The target was a thioesterase superfamily protein from a Euryarchaeota archaeon.

Target sequence: MRLDHDLVSSVLKTDGFLRSFKLLGSTIKHDSVQIVIELTDNLLRVGSIMNGGAIATIIDFAGGLAVMNDESVLNEVTTNLSIQYISPVSKGPVTVDAKVLKRGKTISFVQIDIHDADHVLCATALGTWFIFR

Starting antibody Fv, numbered sequentially along each chain: VH: QVQLVESGPEMRKPGESLKISCKTSGYTFTSYEIAWVRQLPGKGLQWMGIIYPGDSDTRYHPSVQGHVTMSTDSSLTTAYLQWSSLKASDTGIYYCARLERFYGLPIGFLSWGQGTLVTVSS VL: DIQLTQSPDSLAVSLGERATINCKSSQSLLGPNKYLNYLAWYQHKSGQPPKLLFFWGSSRVSGVSDRFSGSGSGTDFTLTIDNLQAEDVALYYCQHNKDYRFNFGQGTKLEIK

A model of the two together, with the target as the first chain:
Amino acid sequence: MRLDHDLVSSVLKTDGFLRSFKLLGSTIKHDSVQIVIELTDNLLRVGSIMNGGAIATIIDFAGGLAVMNDESVLNEVTTNLSIQYISPVSKGPVTVDAKVLKRGKTISFVQIDIHDADHVLCATALGTWFIFR
Amino acid sequence: QVQLVESGPEMRKPGESLKISCKTSGYTFTSYEIAWVRQLPGKGLQWMGIIYPGDSDTRYHPSVQGHVTMSTDSSLTTAYLQWSSLKASDTGIYYCARLERFYGLPIGFLSWGQGTLVTVSS
Amino acid sequence: DIQLTQSPDSLAVSLGERATINCKSSQSLLGPNKYLNYLAWYQHKSGQPPKLLFFWGSSRVSGVSDRFSGSGSGTDFTLTIDNLQAEDVALYYCQHNKDYRFNFGQGTKLEIK
């Protein structure tokens, strides 16, 4: 199955937690996935900035999708995420960029960046995913 | 690109044996199930069964269990459907199809063979 | 075993109009998370293999026209074809893929009126 916008939209609706994100768009390339989400009130924490847990959730989702954009991969599970929260996310839309650094036989490595509406880098992550083939 | 190419048309008499094939290419053969789907004259599509080449795990529809055998040969990336004793009622078109999955969840049959016509008559 | 019943068995619809095909399942096709339905739709034209149109009830396969839509949940599903074109003349099937079984509905023949 080739990853496209409709499949991203469908997968985002697979559970109650991921359904909390309102997808505005996506762009899929061989080794990268970009998703754009609305910064809705339900994603904010006290102080009206994006909840750090919501940031981690969308990072994990985008990284997993980038790994899954490989027809030889049947499934994935996250093994590690290291997230640097650089600046608050207070303005949407929010852009999530996942770039595959390496597609290993059993582990894949992905870098994920978060930008706000002003194109400010608000978070960056490195993560690893175990690959089922 | 994923391709499934079936063996050519067959003509047989009742009681004869037959083995038809589905040659696959463009993907890892052992990673995806292969299903057989038939269309008998005047009837719709009927799922017959499914086989996972990775461990040969096989599920038959009750209407064909004991009547057909599904198998694979991983060295040839080929799935097979076999009858030891054909019936006239086996006349029809036989498709192989690959089960598509995403995140381990079944999607459906996205890639199909072209179909094999099997004619069984006296 | 899960049975799928389609309605109608055949229908004729004028060009440019809407065709509606229903599929009823004897058991719920919802998965454990209650958001995914293990229901697919196929188009089958004479001389060609079946073509997957929708999966998970309403998820469109890439390249399928936006005139087509899948809807419904649980036991009741609908395939809708808006602005009917001559090329849409075919047999249409629902199929479940729950519990490692893959039964089809009996099919619906769509013709131009």
């Amino acid at each position: 199955m080739r990853l496209d916008h409709d499949l991203v939209s469908s997968v985002l609706k697979t559970d109650g937690f991921l359904r909390s994100f309102k997808l505005l768009g996506s762009t899929i390339k061989h080794d990268s996935v970009q998703i754009v989400i609305e910064l809705t009130d339900n994603l904010l924490r006290v102080g009206s900035i994006m909840n750090g847990g919501a940031i981690a959730t969308i990072i994990d989702f985008a990284g997993g999708l980038a790994v899954m954009n490989d027809e030889s991969v049947l499934n994935e599970v996250t093994t590690n995420l290291s997230i640097q929260y650089i600046s608050p996310v207070s303005k949407g839309p929010v852009t999530v960029d996942a770039k595959v650094l390496k597609r290993g036989k059993t582990i894949s490595f992905v870098q994920i960046d978060i930008h706000d509406a002003d194109h400010v880098l608000c978070a960056t992550a490195l993560g690893t995913w175990f690959i089922f083939r | 690109q994923v391709q499934l190419v079936e063996s050519g048309p067959e003509m047989r008499k009742p009681g004869e044996s037959l083995k038809i094939s589905c040659k696959t290419s463009g993907y890892t053969f052992t990673s995806y199930e292969i299903a057989w789907v038939r269309q008998l004259p005047g009837k719709g599509l009927q799922w017959m069964g499914i086989i996972y080449p990775g461990d040969s795990d096989t599920r038959y529809h009750p209407s064909v269990q004991g009547h057909v055998t599904m198998s694979t040969d991983s060295s040839l990336t080929t799935a097979y459907l076999q009858w030891s004793s054909l019936k006239a009622s086996d006349t029809g078109i036989y498709y192989c199809a690959r089960l598509e999955r995403f995140y381990g969840l079944p999607i459906g049959f996205l890639s199909w063979g072209q179909g094999t016509l099997v004619t069984v008559s006296s | 075993d899960i049975q799928l019943t389609q309605s109608p068995d055949s229908l004729a619809v004028s060009l440019g109009e809407r065709a509606t095909i229903n599929c009823k399942s004897s058991q719920s096709l919802l998965g454990p998370n209650k958001y995914l339905n293990y229901l697919a739709w196929y188009q089958h034209k004479s001389g060609q293999p079946p073509k997957l149109l929708f999966f998970w009830g309403s998820s469109r396969v890439s390249g399928v026209s936006d005139r087509f839509s899948g809807s419904g949940s649980g036991t009741d599903f609908t395939l809708t074809i808006d602005n009917l074109q001559a090329e849409d003349v075919a047999l249409y099937y629902c199929q479940h893929n729950k519990d490692y079984r893959f039964n089809f509905g009996q099919g619906t023949k769509l013709e131009i009126k």

All structures and binding changes described here were computed, not measured in the laboratory.

Trial 1 introduced VH p.Ser31Thr, which left predicted affinity essentially unchanged. In this CDR-H1 position, serine and threonine both rested against target Leu74. VH Phe102 picked up a contact with target Leu3, but the added methyl group brought no evident advantage, and the starting design remained the running best.

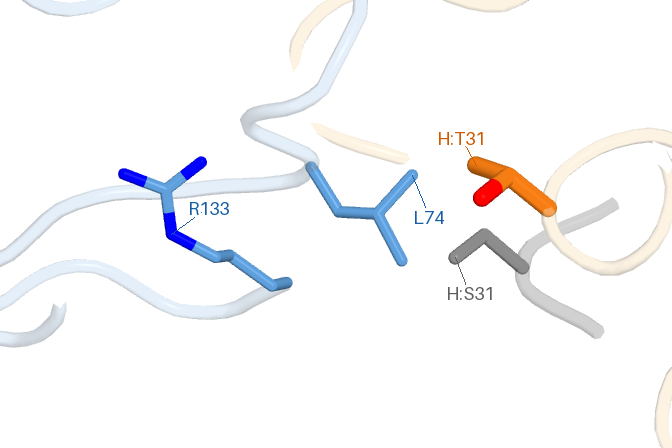
VH p.Ser31Thr near target Leu74 and Arg133, with the old side chain in gray, the new one in orange and target residues in blue. The close-ups each come from a single predicted structure, whose polar contacts are dashed; the description keeps to bonds found in a majority of the models.

In trial 2, VH p.Gly104Gln with VL p.Tyr35Glu/p.Ser62Asp was predicted to weaken binding greatly. VH Gly104 (CDR-H3) had grazed target Leu74, VL Tyr35 (CDR-L1) had lain against target Thr14, Gly16 and Arg19, and VL Ser62 (CDR-L2) had hydrogen-bonded to target Asp4. The variant could not be placed reliably. Removing an aromatic surface and setting one aspartate beside another were plausible but unseparated causes.

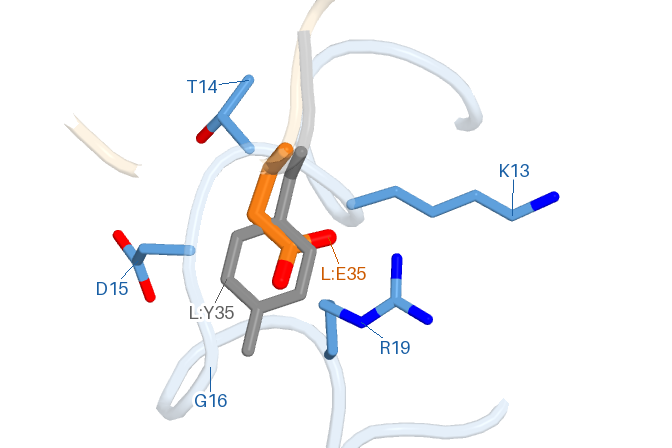
VL p.Tyr35Glu, laid onto the earlier design's pose, near target Thr14, Gly16 and Arg19.

Trial 3 tested VL p.Tyr35Gln alone, and predicted affinity was lower. Glutamine kept the contact with target Thr14 but lost those with the target loop residues Gly16 and Arg19, although VH Phe102 gained target Leu3. The broad tyrosine ring apparently spanned the helix and adjoining loop better than a narrow, flexible amide.

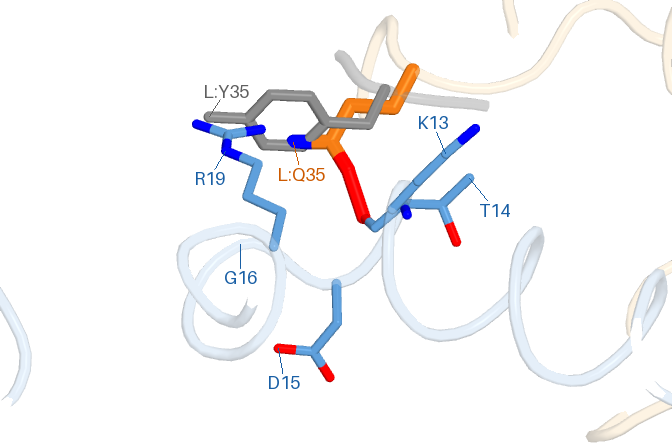
VL p.Tyr35Gln near target Thr14, Gly16 and Arg19.

VL p.Ser59Gln, in trial 4, came out far behind in the prediction. This CDR-L2 residue retained its hydrogen bond to target Ser10 and newly touched target Asp6 on the same helix. Elsewhere, VH Ser31, VH Phe102 and VL Asn33 gained contacts, while VL Tyr35 lost target Gly16 and Arg19. The longer side chain may have shifted the binder, though the contacts did not fully explain so large a decline.

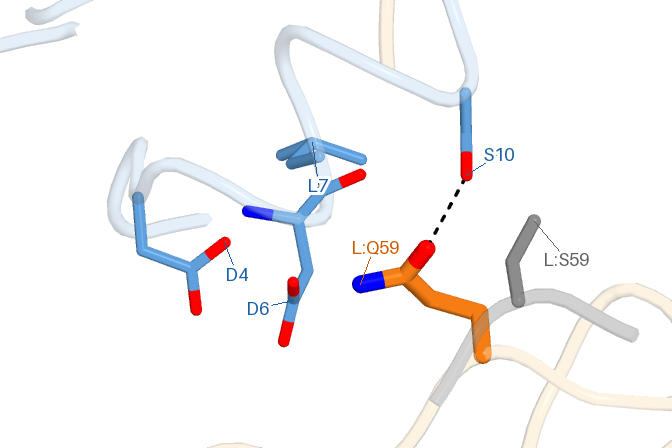
VL p.Ser59Gln near target Asp6, Leu7 and Ser10.

In trial 5, VH p.Phe102Met was strongly disfavored by the calculation. The CDR-H3 phenylalanine had packed against a hydrophobic patch formed by the target's helical residues Leu7, Val11 and Met68. With methionine, no dependable binding geometry emerged. Since methionine is also nonpolar, the patch probably required the size and rigidity of the ring as well.

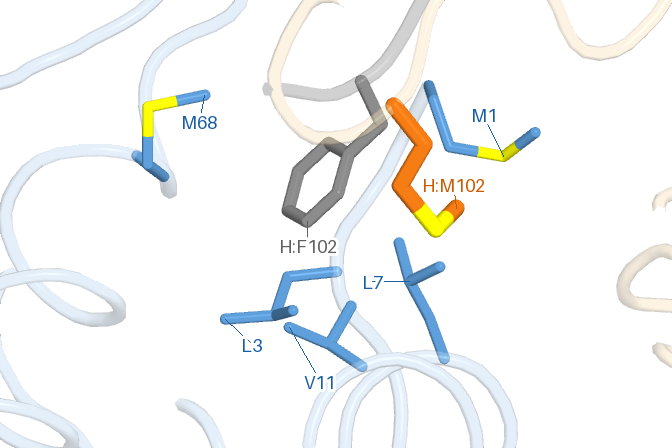
VH p.Phe102Met, laid onto the earlier design's pose, near target Leu7, Val11 and Met68.

Trial 6 made the change VL p.Leu36Ile, which was expected to reduce affinity sharply. The CDR-L1 leucine had contacted target Thr14, whereas the variant's position on the target was uncertain. Isoleucine branches closer to the backbone and may have disturbed the loop, but the original contact alone did not account for such sensitivity.

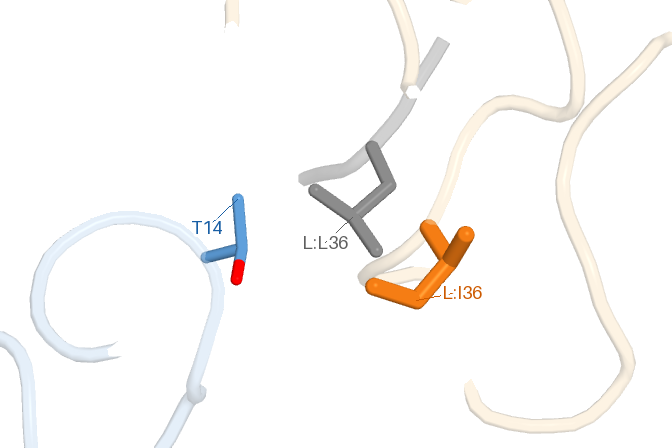
VL p.Leu36Ile near target Thr14.

Trial 7 combined VH p.Phe102Leu with VL p.Asn33Trp/p.Phe55Trp, and predicted affinity was much lower. VL Asn33 (CDR-L1) had hydrogen-bonded to the backbone of target Thr14, and the framework residue VL Phe55 had packed against target Met1 and Leu7. No trustworthy arrangement was obtained. Losing the VH Phe102 ring could again have mattered, as could crowding by either tryptophan.

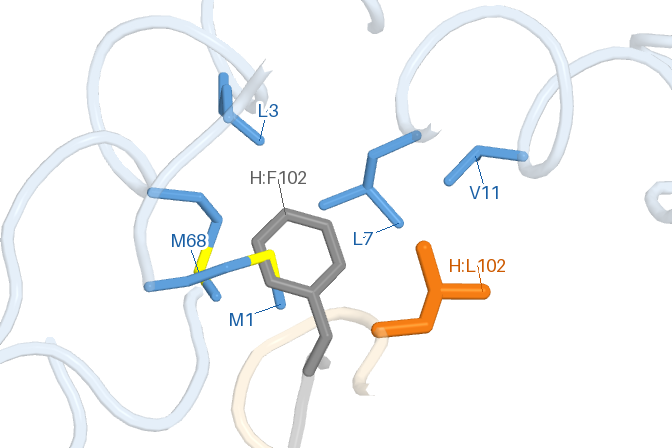
VH p.Phe102Leu near target Leu7, Val11 and Met68.

In trial 8, VH p.Tyr32Phe/p.Tyr103Arg/p.Ile107Thr was predicted to weaken binding severely. Tyr32 (CDR-H1) had touched target Leu74 and hydrogen-bonded to the backbone of target Glu71. In CDR-H3, Tyr103 had packed against target Met68 and Glu76, with hydrogen bonds to Glu76 and the target Gly64 backbone, while Ile107 had contacted target Met1. The variant's placement was unresolved. The changes removed a hydroxyl and put charged or polar groups beside two methionines, any of which might have been costly.

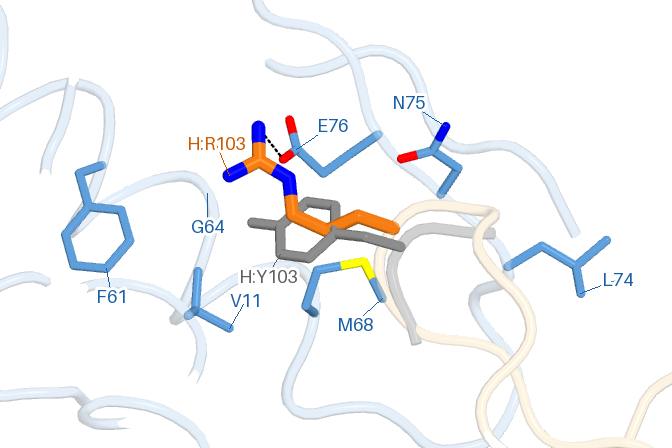
VH p.Tyr103Arg near target Gly64, Met68 and Glu76.

VH p.Phe102Gln with VL p.Asn33Phe/p.Ser59Thr, in trial 9, fell far behind in the prediction. The complex was too uncertain to assign new contacts. A polar amide replaced the ring facing target Leu7, Val11 and Met68, and VL Phe33 had no side-chain group able to hydrogen-bond to the target Thr14 backbone. VL Thr59 kept a hydroxyl that might have served target Ser10, but the individual effects were unknown.

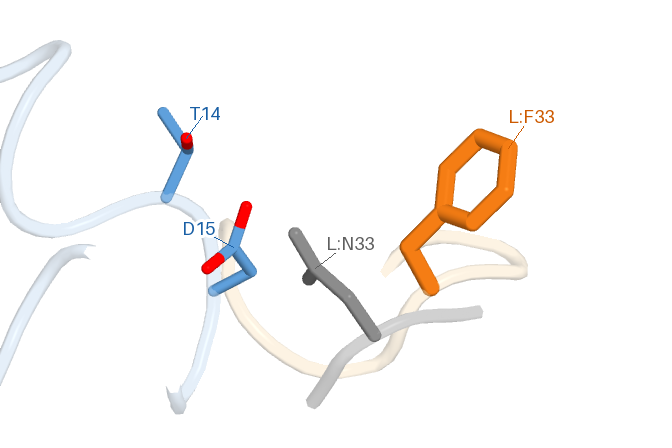
VL p.Asn33Phe, laid onto the earlier design's pose, near target Thr14 and Asp15.

Trial 10 paired VH p.Gly104Asp with VL p.Asn33Pro/p.Trp56Leu and was disfavored by the calculation. VH Asp104 made no consistent target contact, and VL Pro33 only brushed target Thr14 in place of the former hydrogen bond. In CDR-L2, VL Trp56 had rested on target Ser10, a contact the smaller leucine did not maintain. VL Tyr35 also lost target Gly16. These losses apparently outweighed new contacts from VH Phe102 to target Leu3 and from VH Tyr103 to target Asn75.

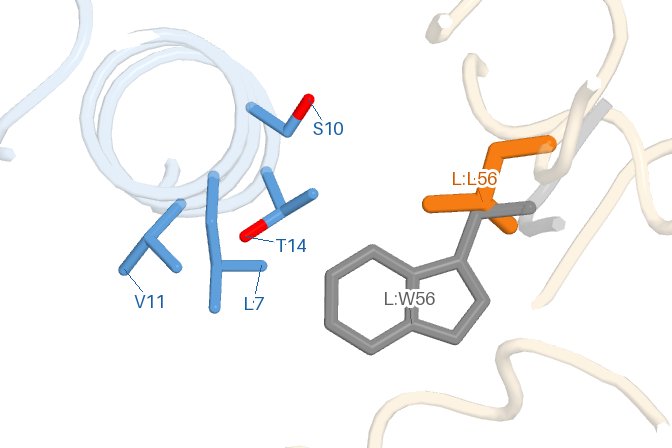
VL p.Trp56Leu near target Leu7, Ser10, Val11 and Thr14.

In trial 11, VL p.Tyr35Arg/p.Leu36Ile/p.Ser62Leu was expected to reduce affinity substantially. No reliable complex was modelled. The set included the isoleucine that had been damaging alone in trial 6. It also placed a positive charge where tyrosine had met target Arg19 and removed the hydroxyl bonded to target Asp4, possibly adding to the penalty.

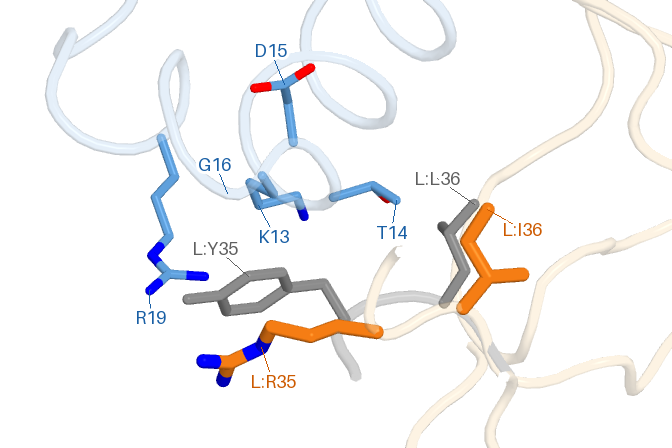
VL p.Tyr35Arg/p.Leu36Ile near target Thr14, Gly16 and Arg19.

In trial 12, VH p.Glu100Gln/p.Gly104Ser with VL p.Ser59Asn was predicted to strengthen binding. VH Gln100 (CDR-H3) still packed against target Met1 but lost the glutamate's hydrogen bond to its backbone. VH Ser104 formed a hydrogen bond to target Asn75, on a strand, and VL Asn59 added one to the target Asp6 backbone while keeping that to target Ser10.

Nearby, VH Ser31 exchanged its contact with target Leu74 for a hydrogen bond to the target Arg133 backbone, VH Tyr32 lost its bond to target Glu71, and VL Tyr35 traded target Gly16 for Lys13. Compact polar side chains may have suited the sites at VH 104 and VL 59, although no change was isolated. All three were carried into the new running best.

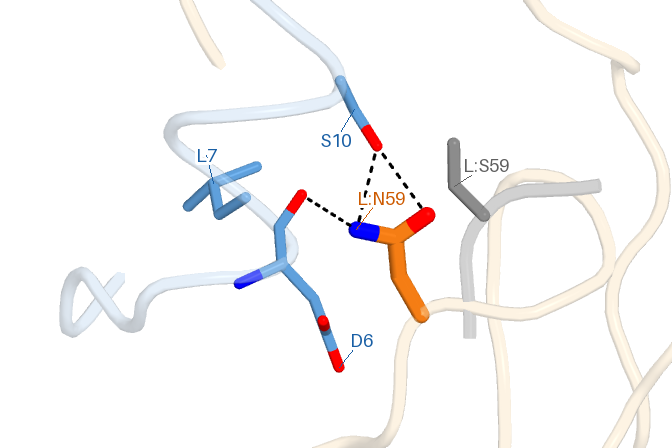
VL p.Ser59Asn near target Asp6, Leu7 and Ser10.

Trial 13 applied VH p.Arg101Trp/p.Ser104Phe with VL p.Asn59Tyr, and predicted affinity was far lower than for the running best. VH Arg101 (CDR-H3) had only skimmed target Leu74, while VH Ser104 and VL Asn59 had supplied hydrogen bonds to target Asn75, Asp6 and Ser10. The variant found no well-defined position, perhaps because the new aromatic rings displaced those bonds or crowded the interface.

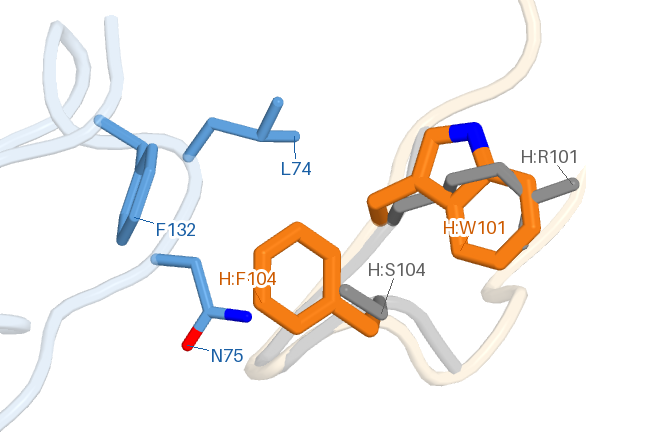
VH p.Arg101Trp/p.Ser104Phe, laid onto the earlier design's pose, near target Leu74, Asn75 and Phe132.

VH p.Ser31Tyr, in trial 14, was heavily disfavored by the calculation. Tyrosine packed against target Leu74 and Arg133, replacing the serine's hydrogen bond to the Arg133 backbone. Given that threonine had been tolerated in trial 1, the position seemed to prefer a small hydroxyl-bearing residue to a bulky ring.

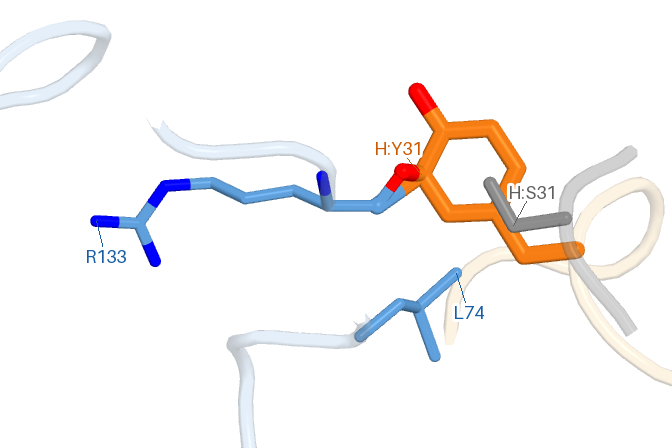
VH p.Ser31Tyr near target Leu74 and Arg133.

Trial 15 introduced VH p.Ile107Val, which was expected to enhance affinity. Valine, like isoleucine, packed against target Met1, and the only other difference was the loss of a hydrogen bond between VL Tyr35 and target Arg19. The contacts therefore did not explain the gain, though the smaller nonpolar side chain may have fitted more easily. The change was kept in the running best.

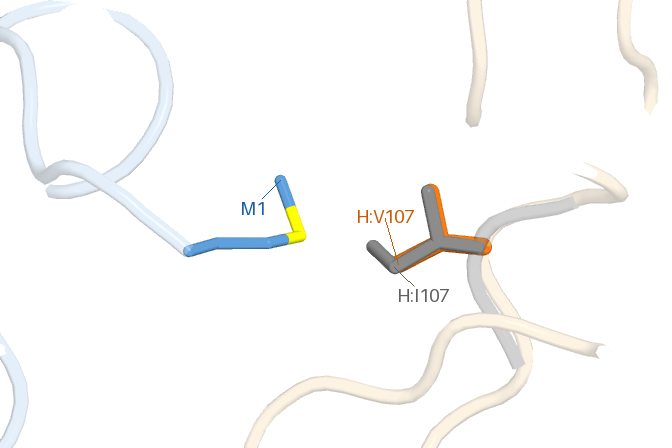
VH p.Ile107Val near target Met1.

In trial 16, VH p.Tyr52Ala/p.Tyr103Leu with VL p.Asn59Ser came out ahead in the prediction. VH position 52 (CDR-H2) had no stable target contact before or after. VH Leu103 retained the packing on target Met68 but gave up the tyrosine's contacts with target Val11 and Glu76, including the hydrogen bond to Glu76. Instead, the backbones of VH Leu103 and Ser104 both formed hydrogen bonds with the backbone of target Leu74.

The restored VL Ser59 kept the bond to target Ser10 but not that to target Asp6. VL Tyr35 regained target Gly16 and lost Lys13, and VL Asn33 lost its packing on target Thr14. The smaller leucine may have let CDR-H3 settle against the target strand, but the changes were not tested separately. All three were retained.

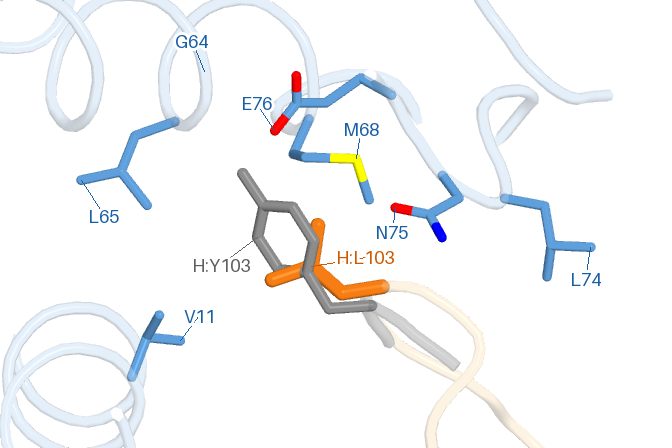
VH p.Tyr103Leu near target Met68, Leu74 and Glu76.

The trial 16 design was the best overall, with a confidently modelled interface and a predicted affinity far above that of the start. It carried VH p.Tyr52Ala/p.Glu100Gln/p.Tyr103Leu/p.Gly104Ser/p.Ile107Val, with VL back at its original sequence.

Final design: VH: QVQLVESGPEMRKPGESLKISCKTSGYTFTSYEIAWVRQLPGKGLQWMGIIAPGDSDTRYHPSVQGHVTMSTDSSLTTAYLQWSSLKASDTGIYYCARLQRFLSLPVGFLSWGQGTLVTVSS VL: DIQLTQSPDSLAVSLGERATINCKSSQSLLGPNKYLNYLAWYQHKSGQPPKLLFFWGSSRVSGVSDRFSGSGSGTDFTLTIDNLQAEDVALYYCQHNKDYRFNFGQGTKLEIK

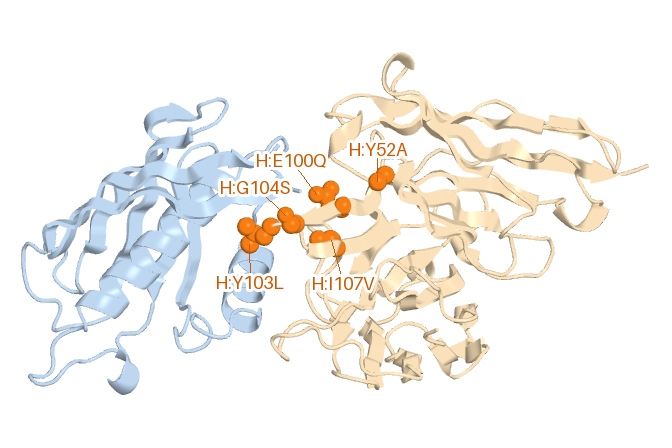
The whole final complex, with the target in pale blue, the binder in pale orange and side chains that differ from the start as orange spheres.

Overall, the predictions favored a hydrophobic core with compact polar residues around it. The aromatic VH Phe102 covered target Met1, Leu7, Val11 and Met68, supported by VL Phe55 on Met1 and Leu7, VH Val107 and Gln100 on Met1, and VH Leu103 on Met68. At the target strand, the favored design paired the backbone of VH 103 and 104 with Leu74, packed VH Tyr32 on that residue and offered the VH Ser104 hydroxyl to Asn75. Target Ser10 was best served by a short hydrogen-bonding residue at VL 59 beside VL Trp56. Target Thr14 took a hydrogen bond from VL Asn33 and packing from VL Leu36 and Tyr35, whose ring extended to target Gly16 and Arg19.

The predictions argued against replacing the rings at VH 102 and VL 35, branching near the backbone at VL 36, a long side chain at VL 59 and a bulky one at VH 31. Sets of changes that introduced new charges or large aromatics were also disfavored, though their individual effects remained unresolved.